Designing a three-helix minibinder against a zinc-finger binding domain

The target is a protein from an unclassified Pseudovibrio, annotated as a transposase IS66 zinc-finger binding domain-containing protein; the sequence used here may be only one domain of it.

Target sequence: MENRPVTLADLKELDAPVRAHCNNCQNADYVSTEGMPEDTIVIYIARKLRCSRCGSKDVTSRPCYQHMVPQHPQETSQR

The binder is a minibinder of 67 residues, built mainly from three helices.

Starting design: SMSPREAKDNRLMREELRIAREFLKALKGGMSYKEAGRIRLKEAEKYRDEPPFAELIDVLKRAKAMD

Computed backbone of the complex, before any changes:
Amino acid sequence: MENRPVTLADLKELDAPVRAHCNNCQNADYVSTEGMPEDTIVIYIARKLRCSRCGSKDVTSRPCYQHMVPQHPQETSQR
Amino acid sequence: SMSPREAKDNRLMREELRIAREFLKALKGGMSYKEAGRIRLKEAEKYRDEPPFAELIDVLKRAKAMD
């Protein structure tokens, strides 16, 4: 149970997008998850990607939680 | 299965997810955004040497400074 994969279902609860970060050139960009099943494992998304800037396969996909900054009060609705 | 690198990255993702969920739970329980955010920052600082958390910490500190 300690290292269960994080999935798109987990991110949906927090309304968090996915970003891909290139470890070769440091380029980062959002990745569309539209149409992906909710059980898609986030860390595996990068396996299918190449950096759009340099073409490197050395890309890491991870959630972006910057939208949850403390000074942006809003009602927390969950789905 | 996950590679060793992927497993480390997933562990960090799980911690970041846990901290975010605790933040939302605190807000739903009536804690102010300021106090919940302070706790979130404190939890994130445990991982300040990891790049995903270093970026998050910077964002949280900038938000706090704008208060």

Everything that follows, the structures as well as the rankings, comes from computation and not from laboratory measurement, so whether any of these designs really binds is unknown.

The site on the target is mixed in character. One part is acidic and greasy, with Asp10, Glu13 and Leu14. Another offers Val42, Ile43 and Tyr44 beside the basic Arg47. Between them runs a strand with Thr60, Ser61, Arg62 and Pro63, which leads into a tail containing Tyr65, Gln66, Met68, Val69 and Pro70. In the starting model, binder helix 1 covers much of this surface: binder Glu6 pairs with target Arg47, and binder Arg21 pairs with target Asp10 and Glu13. Helix 3 lies along the strand and tail. We change the binder step by step and compare each design with the best so far, which we call the working design. At first, that is the starting design.

We begin on helix 3 with V59A. Binder Val59 packs against target Gln66 and Val69. The complex between the target and the V59A variant is predicted to bind about as tightly as the working design, so Val59 stays. Ala59 still touches target Val69 but no longer Gln66. Neighboring binder Ala63 picks up a contact with target Pro70, which may offset the smaller side chain.

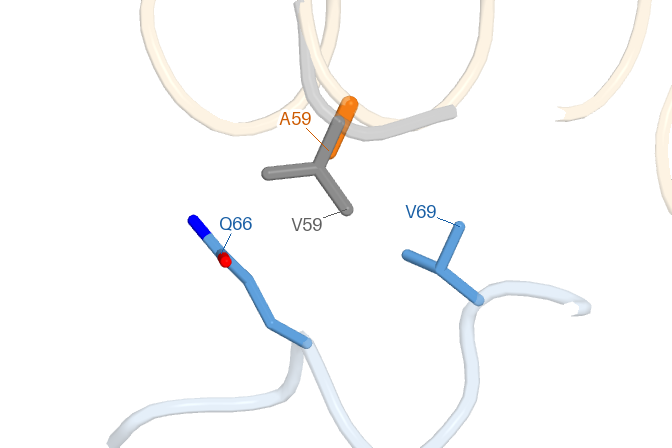
V59A, with the old side chain in gray, the new one in orange, and target residues Gln66 and Val69 in blue. Only one of the repeated predictions is pictured each time, with dashes for its possible hydrogen bonds; the text follows the consensus of the predictions, so the two can differ.

Next is M13N, in the middle of helix 1. Binder Met13 packs on target Val6, Val42, Ile43, Arg62 and Pro63. Evaluated with M13N, this binder is predicted to bind more strongly than the working design, and it becomes the new working design. Asn13 keeps only the contact with target Val6, but binder Glu16 now forms a salt bridge with target Arg62. That pairing of opposite charges may outweigh the lost packing.

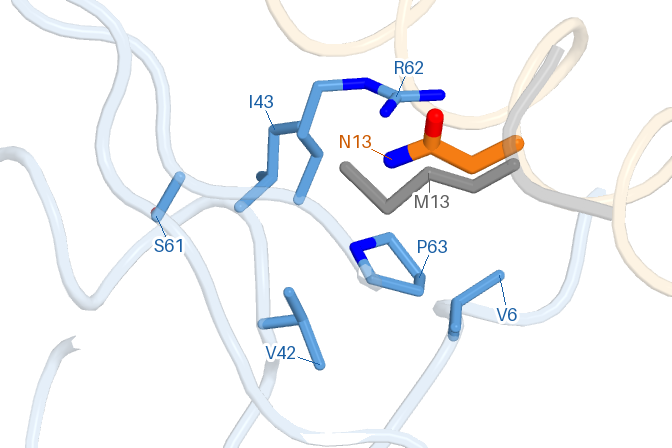
M13N beside target residues Val6, Val42, Ile43, Ser61, Arg62 and Pro63.

M66Q lies in the loop near the end of the chain, where binder Met66 packs on target Pro70. The M66Q variant's predicted binding to the target parallels that of the working design, and the substitution is not kept. Gln66 of the binder rests on target Val69 instead, and binder Arg62 gains a hydrogen bond to the backbone of that same residue. One modest contact seems to replace another.

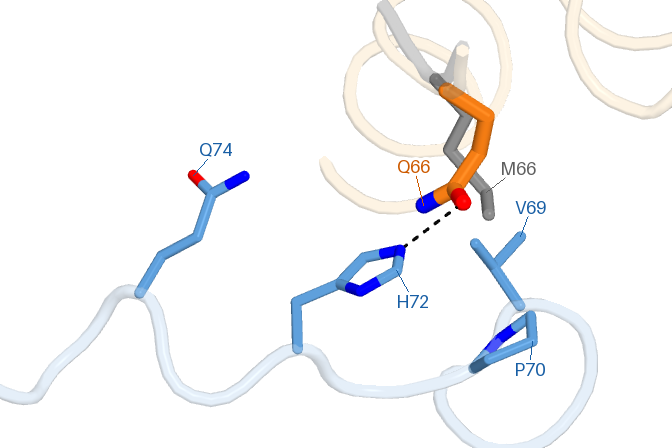
M66Q near target residues Val69, Pro70, His72 and Gln74.

R11S returns to helix 1, where binder Arg11 only grazes target Asn3. The complex between the target and the R11S variant is predicted to bind about as tightly as the working design, which stays unchanged. Ser11 has no steady contact with the target. The likely reason is simple: the arginine side chain has little there to lose.

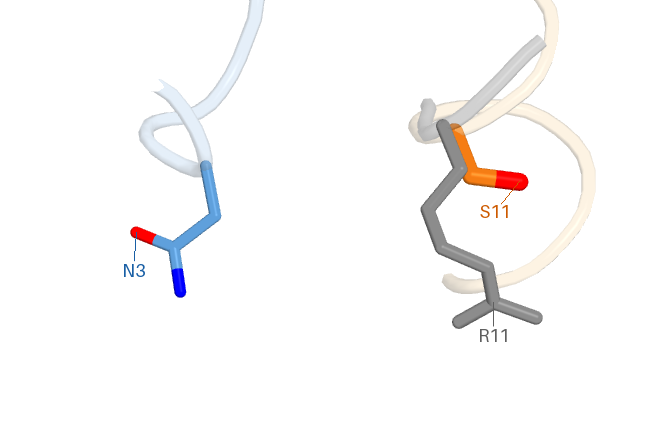
R11S, with target residue Asn3.

E55D shortens an acid on helix 3. Binder Glu55 forms a salt bridge with target Arg62, packs on target Cys64 and Gln66, and hydrogen-bonds to the backbone of target Tyr65. Evaluated with E55D, this binder is predicted to bind about as strongly as the working design, and Glu55 is retained. Asp55 loses the salt bridge but keeps the other contacts and adds a hydrogen bond to target Gln66. The gain may roughly balance the loss.

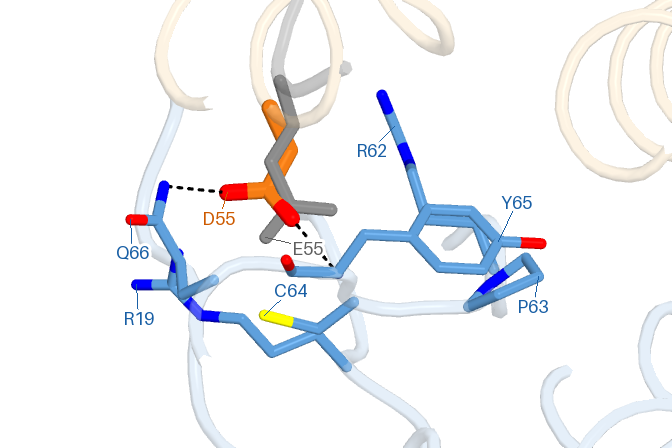
E55D among target residues Arg19, Arg62, Pro63, Cys64, Tyr65 and Gln66.

A7E + F23N changes two positions on helix 1. Binder Ala7 makes only slight contact with target Asn3, while binder Phe23 packs on target Met68 and Val69. The predicted binding of the A7E + F23N variant falls far below that of the working design, so neither substitution is carried forward. Glu7 finds no steady contact, and Asn23 keeps Met68 but loses Val69. A polar side chain probably suits that greasy pair less well than an aromatic ring, though the two substitutions are not separated here.

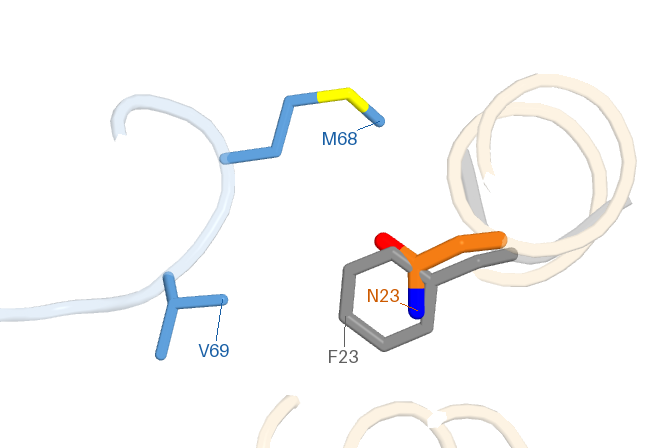
F23N, with target residues Met68 and Val69.

L24A trims helix 1 where binder Leu24 packs on target Leu14 and Met68. The complex between the target and the L24A variant is predicted to bind about as tightly as the working design, and Leu24 remains. Ala24 makes only marginal contact with the same two residues, and binder Leu17 also loses its packing on target Leu14. The contacts alone do not explain why so little changes.

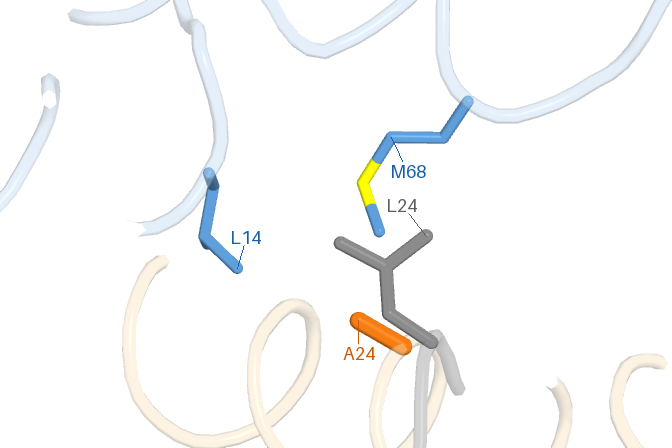
L24A beside target residues Leu14 and Met68.

R62N is on helix 3. Binder Arg62 hydrogen-bonds to both the backbone and the side chain of target Gln66 and packs on target Val69. Evaluated with R62N, this binder is predicted to bind far more weakly than the working design, and Arg62 is kept. Asn62 has no steady contact with the target. Its side chain is much shorter, and probably cannot replace what the arginine does.

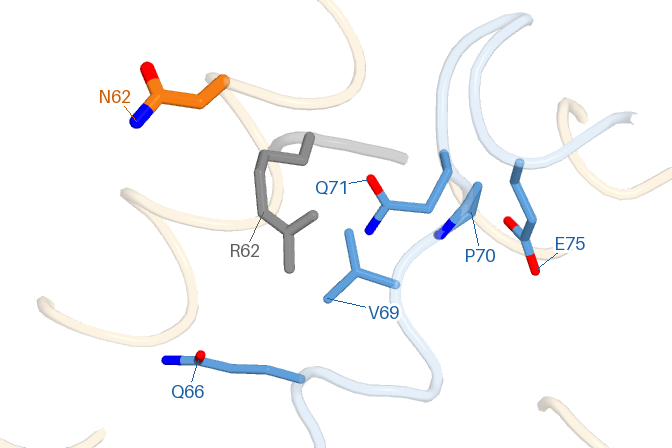
R62N near target residues Gln66, Val69, Pro70, Gln71 and Glu75.

E16S + V59A pairs a helix 1 substitution with one on helix 3. Binder Glu16 holds its salt bridge with target Arg62 and packs on target Tyr65; binder Val59 packs on target Gln66, Met68 and Val69. The E16S + V59A variant's predicted binding badly underperforms the working design, which stands. Ser16 keeps only the Tyr65 packing, and Ala59 only Val69. V59A alone made little difference earlier, in a design that still had Met13, so the lost salt bridge is a plausible suspect, but not a proven one.

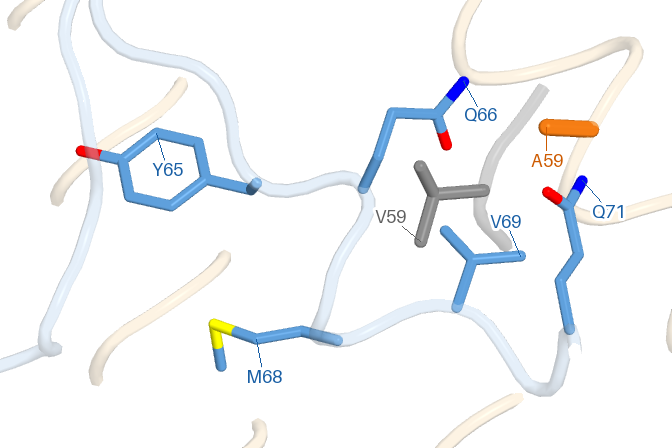
V59A, from the paired variant, with target residues Tyr65, Gln66, Met68, Val69 and Gln71.

Y33R + D58T touches helices 2 and 3. Binder Tyr33 packs on target Val69 and Pro70, and binder Asp58 just reaches target Gln66. The complex between the target and the Y33R + D58T variant is predicted to bind less tightly than the working design, and both substitutions are dropped. Arg33 keeps Pro70 only, Thr58 has no steady contact, and binder Arg62 loses its hydrogen bonds to target Gln66. That last loss may matter most, but the pair cannot be untangled.

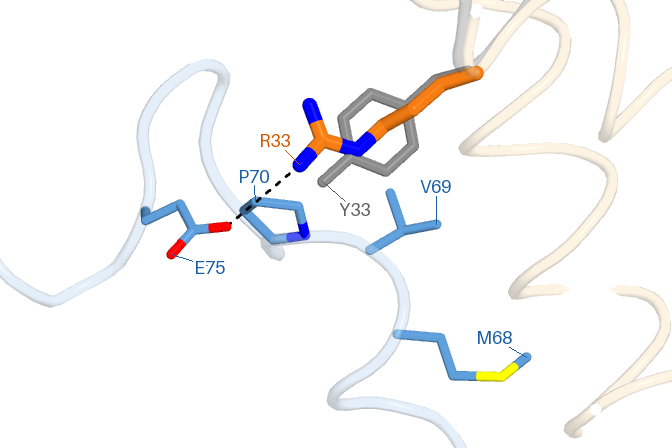
Y33R beside target residues Met68, Val69, Pro70 and Glu75.

M2Y + F53Y comes next. In the first loop, binder Met2 packs on target Pro5 and Tyr44 and hydrogen-bonds to Tyr44 through its own backbone; on helix 3, binder Phe53 scarcely meets target Arg62. Evaluated with M2Y + F53Y, this binder is predicted to bind more weakly than the working design, so both original residues stay. Tyr2 packs on Tyr44 alone, without the backbone hydrogen bond, and Tyr53 is as marginal as Phe53 was. The visible losses are mostly at position 2, which may account for the drop.

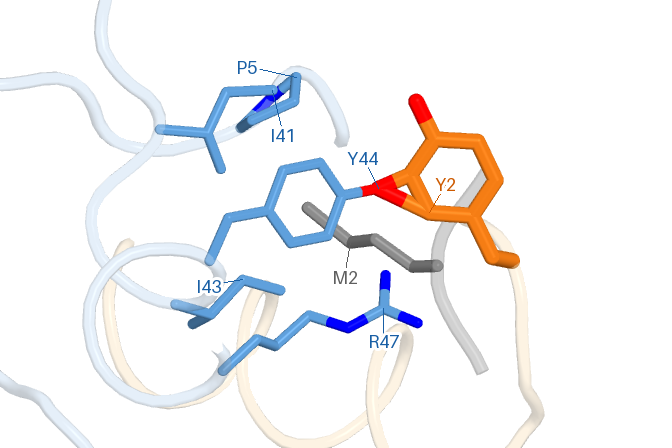
M2Y with target residues Pro5, Ile41, Ile43, Tyr44 and Arg47.

A63S adds a single hydroxyl group on helix 3, where binder Ala63 lightly touches target Val69. The A63S variant's predicted binding is far below that of the working design, and Ala63 is retained. Ser63 packs on target Gln71 instead, while binder Pro52 and Glu55 lose contacts along the strand and tail. The local change looks too small to explain so large a drop.

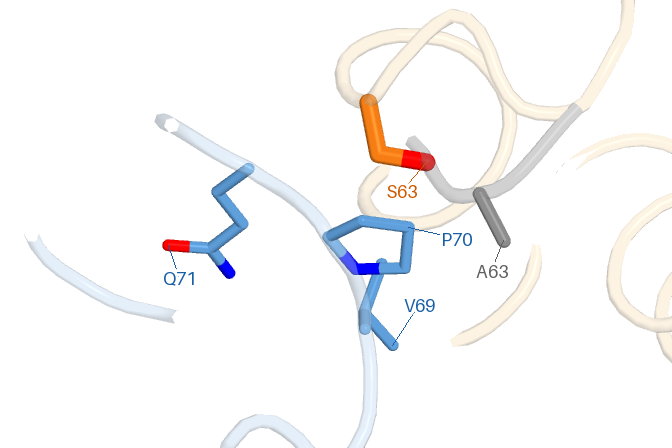
A63S, with the old binder laid onto the new pose, near target residues Val69, Pro70 and Gln71.

V59H + R62H alters two helix 3 residues. Binder Val59 packs on target Gln66, Met68 and Val69, and binder Arg62 makes the Gln66 hydrogen bonds and Val69 contact described above. The complex between the target and the V59H + R62H variant is predicted to bind far less tightly than the working design, which is unchanged. His59 keeps Gln66 and Val69, but His62 has no steady contact. Losing Arg62 fits the result of R62N; the share due to V59H remains unknown.

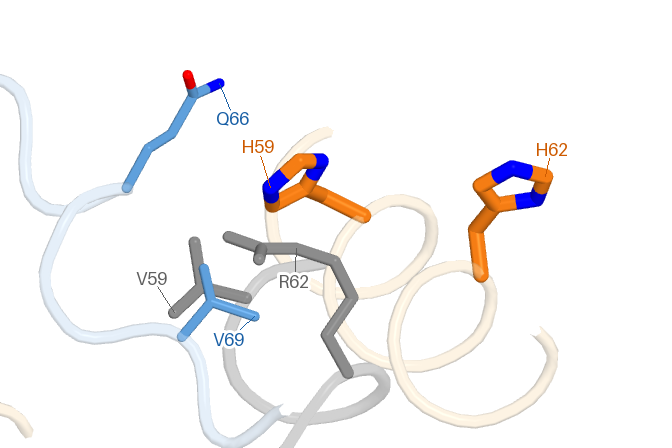
V59H + R62H, with the old binder laid onto the new pose, and target residues Gln66 and Val69.

R62K asks whether positive charge is enough at this position, since binder Arg62 has the same contacts with target Gln66 and Val69 as before. Evaluated with R62K, this binder is predicted to bind far more weakly than the working design, so the arginine stays. Lys62 makes no steady contact with the target. Charge alone evidently does not stand in for arginine's larger hydrogen-bonding group in this model.

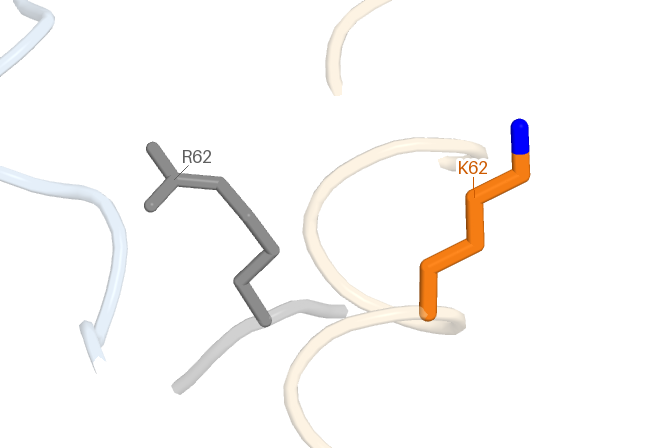
R62K, with the old binder laid onto the new pose; no target residue is close enough to be drawn.

N13Y revisits helix 1, where binder Asn13 packs on target Val6. The N13Y variant's predicted binding falls far short of the working design, and Asn13 is kept. Tyr13 reaches target Ile43, Arg62 and Pro63, yet binder Arg5 loses its salt bridge with target Asp58. The bulky ring may disturb its surroundings more than its own contacts repay.

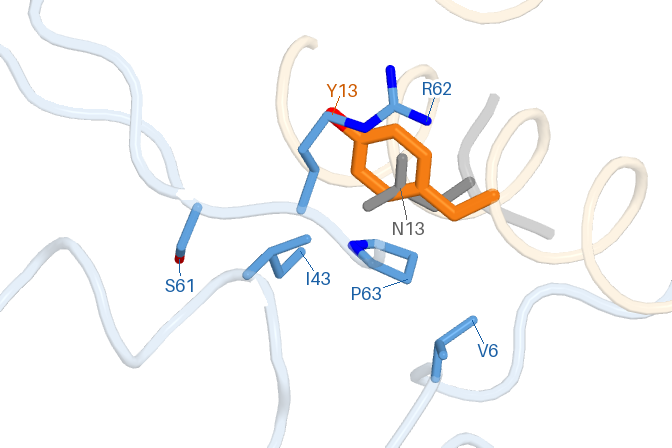
N13Y among target residues Val6, Ile43, Ser61, Arg62 and Pro63.

E16S + E55D combines two positions seen before. Binder Glu16 and Glu55 both form salt bridges with target Arg62; Glu16 also packs on target Tyr65, and Glu55 on Cys64 and Gln66. The complex between the target and the E16S + E55D variant is predicted to bind more tightly than the working design, and both substitutions are carried forward. Ser16 hydrogen-bonds to Tyr65, while Asp55 forms salt bridges with target Arg19 and Arg62. One acid may serve Arg62 well enough to free position 16 for Tyr65. E55D alone changed little, so the benefit belongs to the pair.

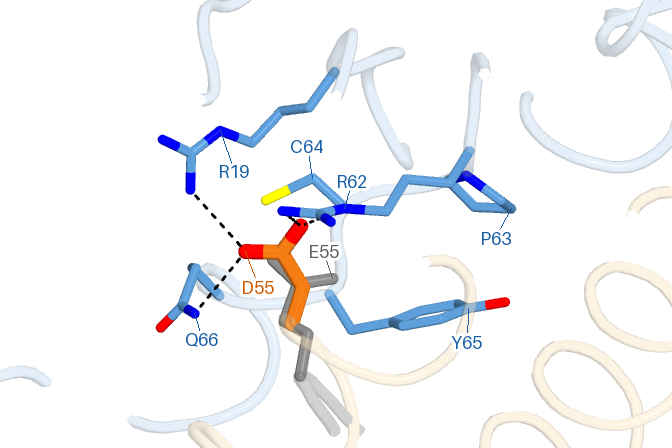
E55D, from the paired variant, with target residues Arg19, Arg62, Pro63, Cys64, Tyr65 and Gln66.

P51I + P52Q replaces two prolines at the start of helix 3. Binder Pro51 packs on target His21 and hydrogen-bonds to target Arg62 through its backbone; binder Pro52 has a slight contact with Arg62. Evaluated with P51I + P52Q, this binder is predicted to bind more strongly than the working design and takes its place. Ile51 keeps both contacts and adds packing on target Thr60, while Gln52 lightly meets Thr60, Arg62 and Tyr65. The larger side chain at 51 may help, but the two substitutions are not tested apart.

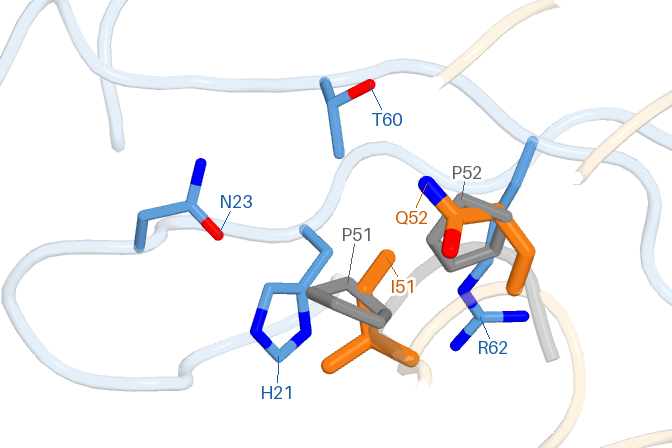
P51I + P52Q beside target residues His21, Asn23, Thr60 and Arg62.

S16M + V59M puts methionine on helices 1 and 3. Binder Ser16 hydrogen-bonds to and packs on target Tyr65; binder Val59 packs on target Tyr65, Gln66, Met68 and Val69. The S16M + V59M variant's predicted binding underperforms the working design, and neither substitution is kept. Met59 preserves all of Val59's contacts, but Met16 touches Tyr65 only lightly and cannot make the serine's side-chain hydrogen bond. That loss is a reasonable suspect, though the pair leaves it unproven.

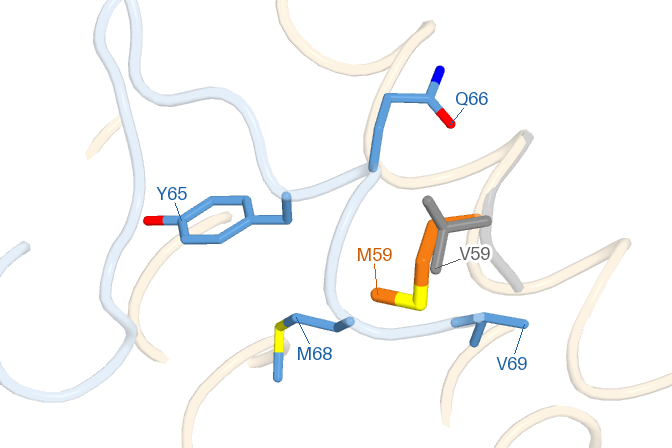
V59M with target residues Tyr65, Gln66, Met68 and Val69.

The best design overall is therefore the starting sequence with M13N + E16S + P51I + P52Q + E55D. It is predicted to bind far better than the start, and its modelled interface is a confident one.

Final design: SMSPREAKDNRLNRESLRIAREFLKALKGGMSYKEAGRIRLKEAEKYRDEIQFADLIDVLKRAKAMD

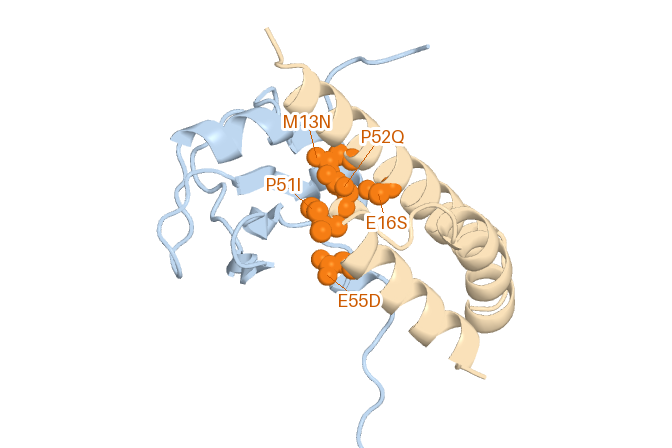
The whole final complex, with the target in pale blue, the binder in pale orange, and the side chains that differ from the start as orange spheres.

What, then, does this target want from a binder? The clearest demand is for arginine at binder position 62, where it meets target Gln66 and Val69. Asparagine and lysine are each predicted to be far worse, and so is histidine when paired with V59H. At position 13 the predictions favor a small polar asparagine over methionine or tyrosine, even though both larger residues touch more of the target.

Around target Arg62 and Tyr65, they favor Asp55 together with Ser16; these two should be judged as a pair, because neither is shown to help alone. Ile51 and Gln52 likewise earn their place jointly. Ala63 is best left alone, for reasons the contacts do not reveal. Greasy residues at 23, 33 and 59 suit the target's Met68, Val69 and Pro70, but the evidence at 23 and 33 comes only from paired substitutions, and V59A alone costs little in the starting design.

Positions 11, 24 and 66 tolerate the single changes tried, so they offer some freedom. The salt bridges from binder Arg5, Glu6 and Arg21 persist in the final model but are never altered directly, so keeping them is sensible rather than demonstrated. Above all, the predictions advise against replacing Arg62, placing bulk at position 13, or counting contacts as if more were always better.